# Shaping a minibinder against SixA

The target is SixA, a phosphohistidine phosphatase from unclassified Ignavibacteria. The site combines a strand near its C-terminus, neighbouring loops and a patch of helical surface. The binder has 65 residues.

Target sequence: MNLYLIRHGDAEPISPTKSDHKRELTPKGKGSIRKAAEGWKKIIKSFDIIAASPLTRAVQTAEIIVEVFNYKEKVITDKRITSGAKFEDFKDFIKSFDEDVIAIVGHEPDMSRHLSALVSSSGSYVEFKKGSIAKIKFEGKVRASGGTLEFLIPSELFK

Starting binder: SKEEVEELAKKIKEIIQKSKKEGNYVLIFASKEILEEFFKAFFGEEVNLSDFPDLAKEIMDAMNQ

Nothing here is measured in a lab: structures and outcomes alike are computed. Each candidate adds mutations to the working design, the best so far, and is compared with it. The working design changes only where stated.

## The binder's loop and first helix

Q: Binder Tyr25 lies along target Tyr125 through Glu127, Phe29 touches target Phe151 and Ile153, and Ala41 meets target Ile43. Do Y25I, F29R and A41Q make the binder stick better?

A: No, predicted binding is far worse, with no reliable placement on the target. Arg29 may be putting charge into a hydrophobic patch, though any of the mutations could contribute.

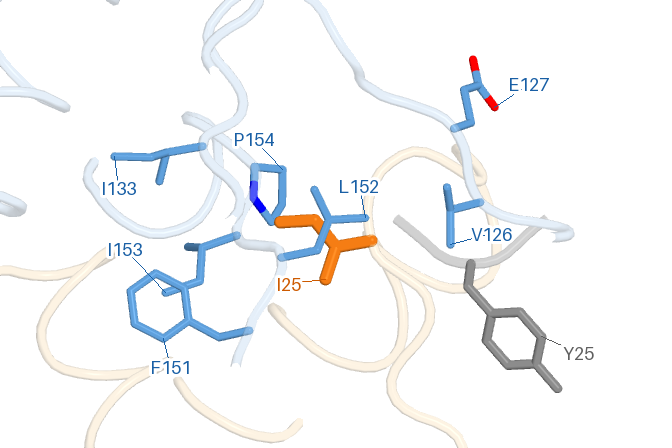
Y25I overlaid on the earlier pose near target Val126 and Glu127, with the old side chain gray, the new one orange and target residues blue. In every panel, a dashed line is a polar contact in that particular model; the text goes by what most predictions agree on, which may be fewer bonds.

Q: Binder Ile12, Ile15 and Leu27 cover the target's Pro154, Glu156 and Leu157 between them. Does the I12V, I15L, L27Y variant lose affinity?

A: Yes, predicted affinity falls sharply, and the binder's position becomes uncertain. Reshaping several side chains over one patch may spoil the fit.

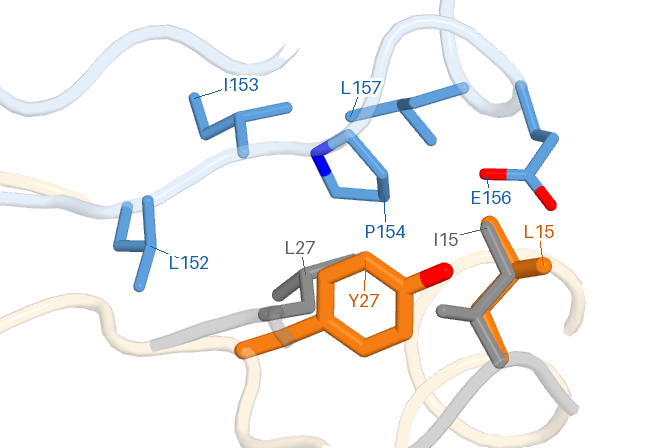
I15L and L27Y near target Pro154, Glu156 and Leu157.

Q: Binder Val26 touches target Lys129, while Ile15 and Leu27 share target Pro154. Are I15K, V26E and L27Y together better, worse or equivalent?

A: Much worse, as modelled. Lys15 forms a salt bridge with target Glu156, and Glu26 with target Lys129, but each also approaches like charges, which may cancel the benefit. Tyr27 reaches target Leu157.

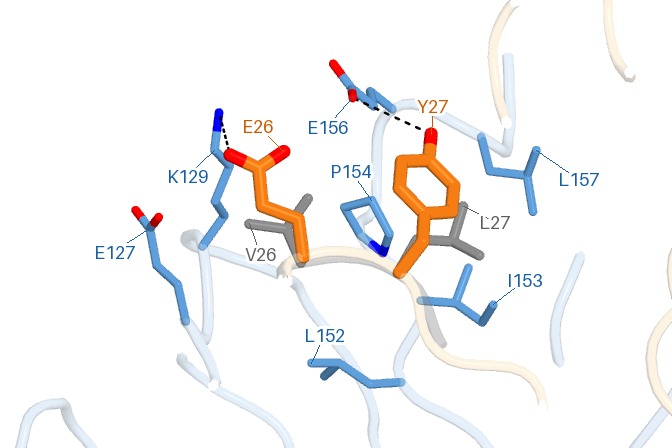
V26E and L27Y beside target Glu127, Lys129, Pro154 and Leu157.

Q: Binder Ile15 rests on target Pro154, Glu22 pairs with target Lys129, and Asn24 hydrogen-bonds to target Glu127. If we swap in I15V, E22L and N24L, does the hold change?

A: Yes, the predicted hold is far weaker, and no convincing complex emerges. Leucine can make neither polar interaction, a plausible cost.

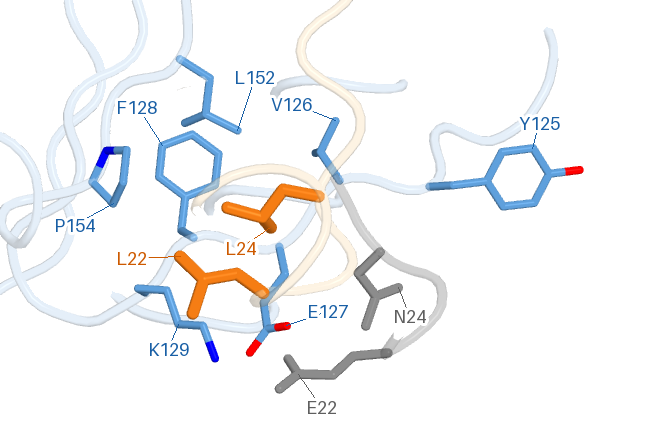
N24L and E22L overlaid on the earlier pose near target Glu127 and Lys129.

Q: Binder Val26 sits against target Lys129, and Leu27 against target Pro154. Do V26D and L27F improve binding?

A: Yes, predicted binding improves, and this becomes the working design. Asp26 forms a salt bridge with target Lys129, despite nearby Glu127. Phe27 spreads across target Ile153, Pro154 and Leu157. Charge pairing and broader hydrophobic cover could both help.

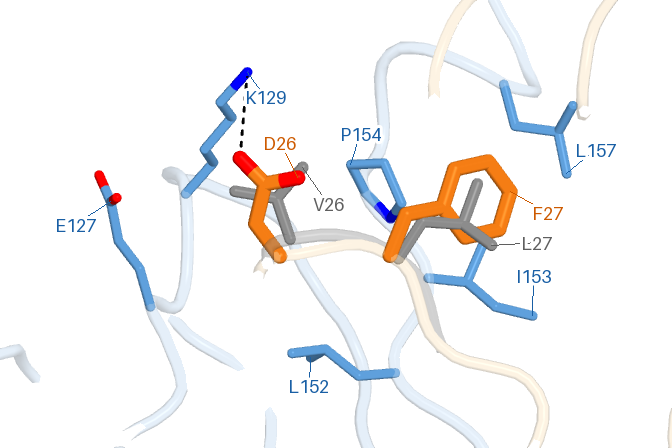
V26D and L27F with target Lys129, Ile153, Pro154 and Leu157.

Q: Binder Ile15 and Phe27 share target Leu157, and Ala30 makes a backbone hydrogen bond with target Glu150. Do I15R, F27I and A30H cost affinity?

A: Yes, predicted affinity drops. Arg15 pairs with target Glu156 and His30 keeps the backbone bond, but Ile27 misses target Ile153 and binder Asp26 loses its salt bridge. Those losses may outweigh the new pairing.

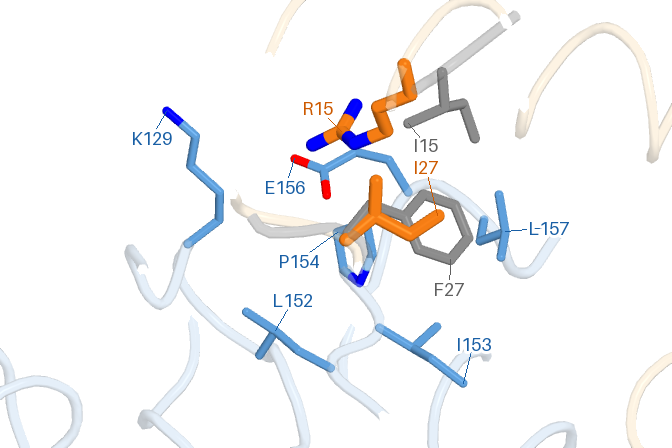
F27I and I15R near target Ile153, Pro154 and Glu156.

## The strand edge and the helical patch

Q: Binder Ile28 touches target Val126, Leu149 and Leu152, Ala41 meets target Ile43, and Phe42 contacts target Lys42, Ile43 and Phe158. How do I28V, A41G and F42M rate?

A: About equivalent in the prediction. Val28 retains only target Leu152, backbone bond included, and Gly41 hardly reaches the target. Met42 keeps the ring's partners while binder Phe38 gains contacts, perhaps compensating.

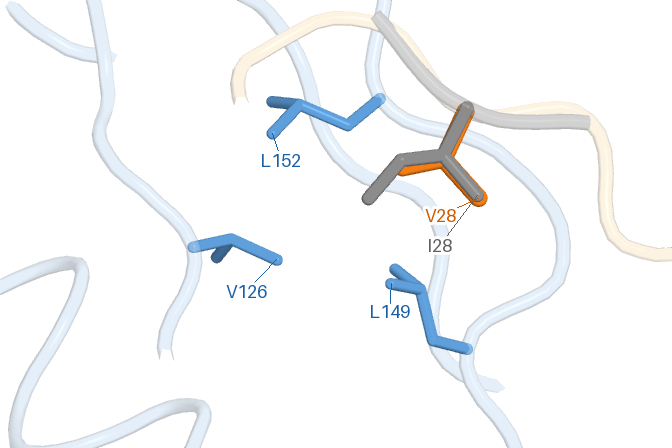
I28V beside target Val126, Leu149 and Leu152.

Q: Binder Asp26 pairs with target Lys129, and Ile34 leans on target Glu150. With D26P and I34V, does the binder hold on differently?

A: Yes, its predicted grip is much weaker. Pro26 makes no lasting contact, Val34 only grazes target Glu150, and binder Tyr25 loses its backbone bond to target Glu127. Proline may distort the loop as well as removing the charge.

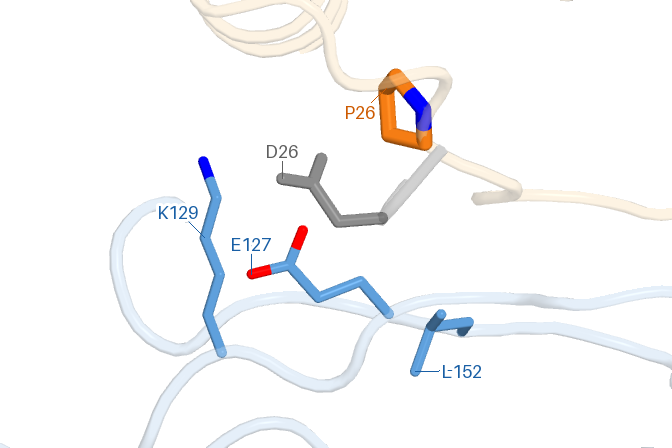
D26P near target Glu127 and Lys129.

Q: Binder Lys11 hydrogen-bonds to the backbone of target Leu157, Tyr25 touches target Val126, and Phe27 covers target Ile153, Pro154 and Leu157. Do K11V, Y25E and F27L help it stick?

A: No, predicted binding is far worse, without a dependable pose. Valine cannot supply lysine's hydrogen bond, and Glu25 may be repelled by target Glu127.

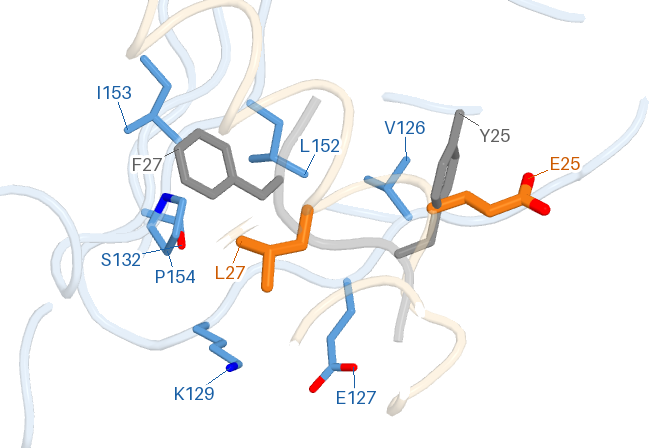
F27L and Y25E overlaid on the earlier pose near target Val126, Glu127 and Pro154.

Q: Binder Asp26 pairs with target Lys129, while Ala41 and Phe42 share target Ile43. Does the D26E, A41G, F42I variant lose affinity?

A: Yes, by a large predicted margin. Glu26 keeps the salt bridge but comes near target Glu156 as well as Glu127. Gly41 makes scant contact, and Ile42 retains only target Phe158. Repulsion and thinner packing are both plausible causes.

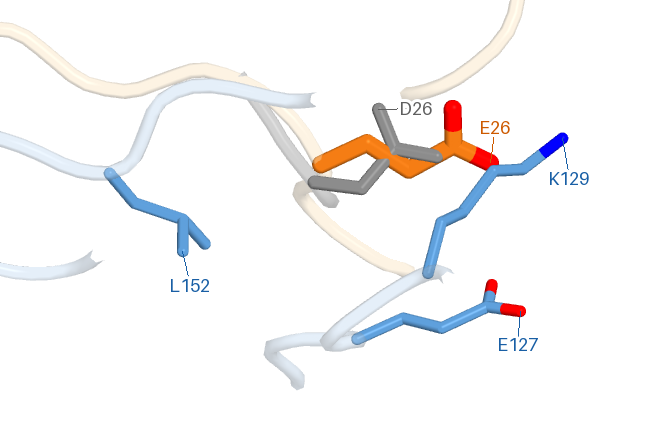
D26E beside target Glu127 and Lys129.

Q: Binder Leu8 touches target Leu157, while Ile28 and Phe29 line the target strand around Phe151 and Leu152. Are L8W, I28L and F29L better, worse or equivalent?

A: Far worse in the model, which cannot settle on a placement. Tryptophan's bulk or altered packing along the strand might be responsible.

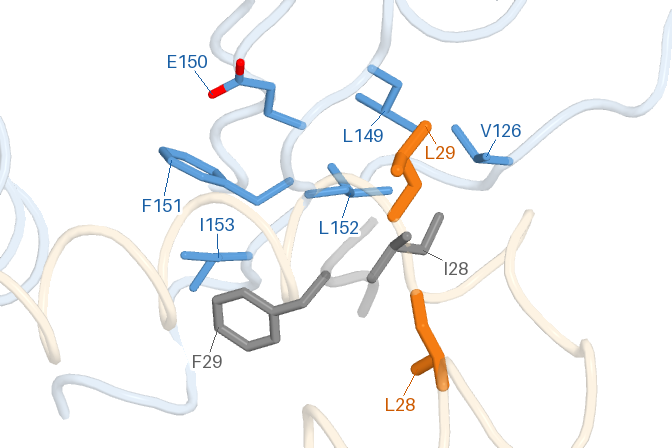
I28L and F29L overlaid on the earlier pose along target Leu149 through Ile153.

Q: Binder Tyr25 touches target Val126, Asp26 pairs with target Lys129, and Asp54 has no regular partner on the target. Do Y25S, D26E and D54E change the hold?

A: Yes, the predicted hold weakens. Ser25 preserves tyrosine's contacts, and Glu54 stays off the interface. Glu26 again approaches target Glu156, suggesting that the longer acid fits less well, although it is never tested alone.

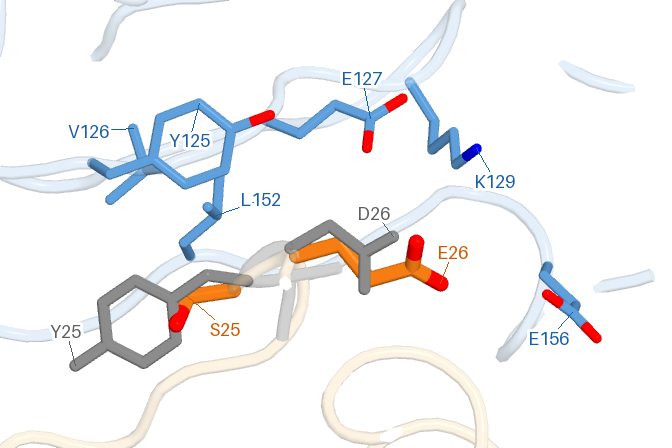
D26E and Y25S near target Val126, Glu127, Lys129 and Glu156.

Q: Binder Tyr25 rests on target Val126, Phe38 on target Ile43 and Ile153, and Phe42 on target Lys42, Ile43 and Phe158. Do Y25F, F38M and F42Y strengthen binding?

A: No, predicted binding is much poorer, and the pose is unresolved. Losing a ring at 38 or adding a hydroxyl at 42 could disturb the hydrophobic patch.

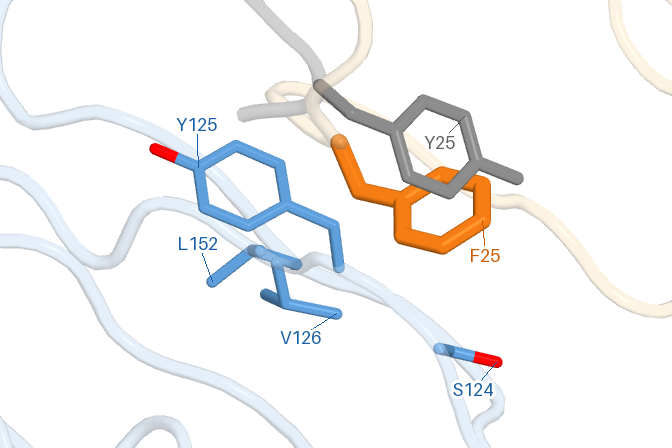
Y25F near target Tyr125, Val126 and Leu152.

Q: Binder Ile28 contacts target Val126, Leu149 and Leu152, and Ile34 meets target Glu150. Do I28M and I34M sacrifice affinity?

A: Yes, predicted affinity declines. Met28 keeps its backbone bond but now rests on target Leu149 and Phe151, while Met34 still touches target Glu150. A branched residue at 28 may better support strand-like geometry.

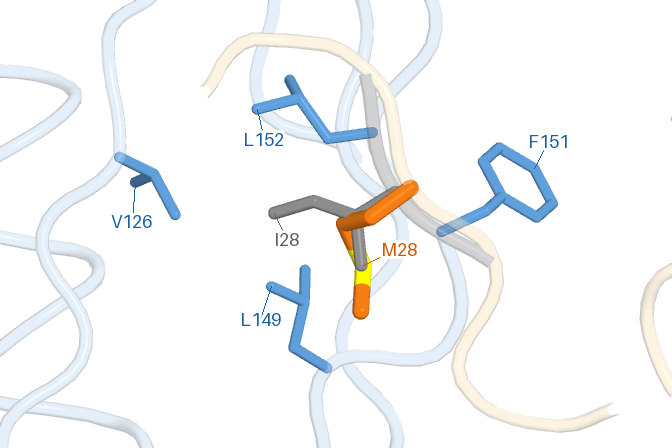
I28M among target Val126, Leu149, Phe151 and Leu152.

## Around the interface rim

Q: Binder Leu8 touches target Leu157, Tyr25 lies against target Val126, and Ile28 bonds to the backbone of target Leu152. How do L8F, Y25N and I28V compare?

A: They give a better predicted binder, which becomes the working design. Phe8 stays on target Leu157, Val28 keeps the backbone bond, and Asn25 adds a hydrogen bond to the backbone of target Tyr125. I28V also appeared in an equivalent candidate, so the new bond or the larger ring seems a likelier source of the gain.

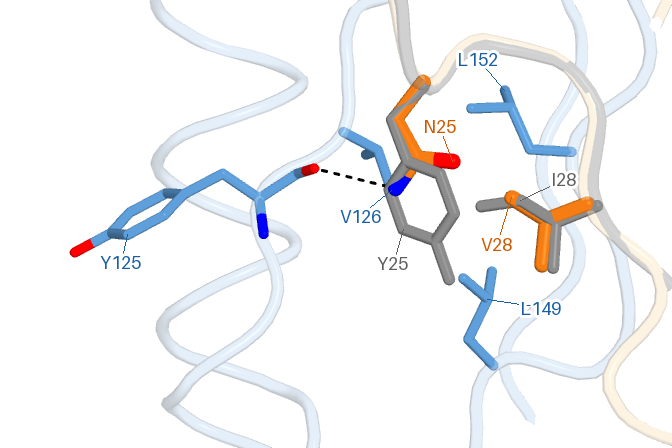
I28V and Y25N near target Tyr125, Val126 and Leu152.

Q: Binder Lys10, Lys32 and Ala62 make no persistent target contacts. If we swap in K10E, K32E and A62V, does the hold change?

A: Not really; the prediction is about the same. The replacements also stay off the interface, which probably explains the tolerance.

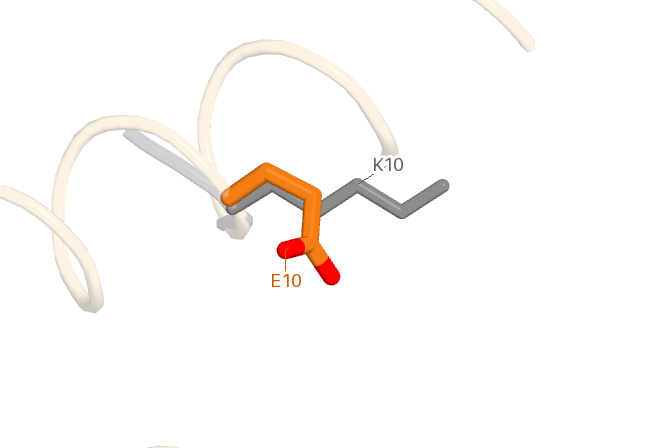
K10E, with no target residue close enough to draw.

Q: Binder Phe8 touches target Leu157, Ala30 bonds to the backbone of target Glu150, and Ala41 meets target Ile43. Do F8N, A30I and A41E make it stick better?

A: No, predicted binding is far worse, with no trustworthy pose. Polar side chains may suit those hydrophobic partners poorly, and Ile30 could crowd the strand.

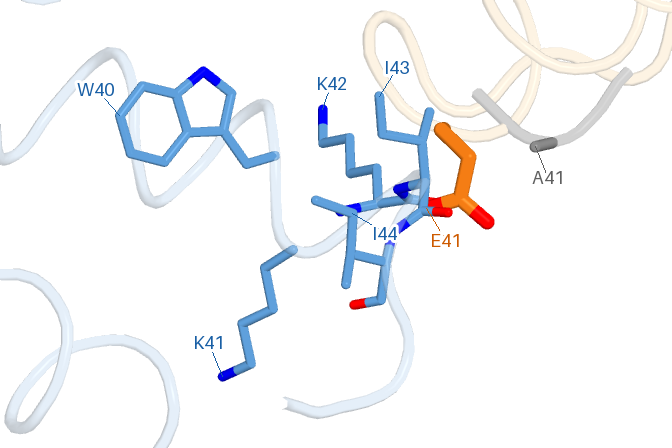
A41E overlaid on the earlier pose near target Lys42 and Ile43.

Q: Binder Phe27 and Phe38 share target Ile153 and Leu157, while Phe42 contacts target Ile43 and Phe158, among others. Do F27D, F38Y and F42W lose affinity?

A: Yes, the predicted loss is large, and the binder has no clear placement. Asp27 would bring charge to a hydrophobic surface, and the bigger side chains may not fit.

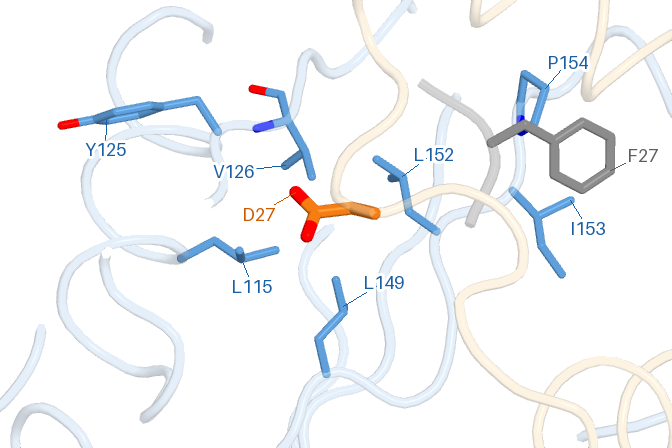
F27D overlaid on the earlier pose near target Leu152, Ile153 and Pro154.

## What the SixA site asks of a binder

The best design carries L8F, Y25N, V26D, L27F and I28V. It is predicted to bind far better than the starting binder, with a confidently modelled interface.

Final sequence: SKEEVEEFAKKIKEIIQKSKKEGNNDFVFASKEILEEFFKAFFGEEVNLSDFPDLAKEIMDAMNQ

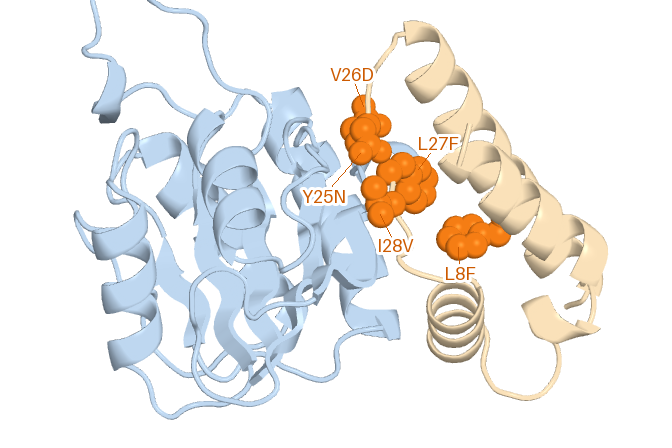
The final complex, with the target pale blue, the binder pale orange and side chains that differ from the start as orange spheres.

Because the mutations come in groups, single-position preferences remain inferences. The predictions favor a loop held by backbone hydrogen bonds from binder positions 25, 28 and 30 to target Glu127, Leu152 and Glu150. Along it, they favor asparagine at 25, a short acid at 26 facing target Lys129, valine or isoleucine at 28, and alanine at 30.

They also favor hydrophobic cover: phenylalanine at binder 27, 29 and 38 around target Ile153, nonpolar residues at 8, 12 and 15 against target Leu157, and phenylalanine or possibly methionine at 42 over target Ile43 and Phe158. Binder Lys11 adds hydrogen bonds to the target's C-terminal backbone.

The changes to avoid, on these predictions, are charges in the hydrophobic patches, glutamate or proline at 26, and replacements for Phe27. A new salt bridge is no guarantee of a gain, especially when it sits near like charges or displaces packing.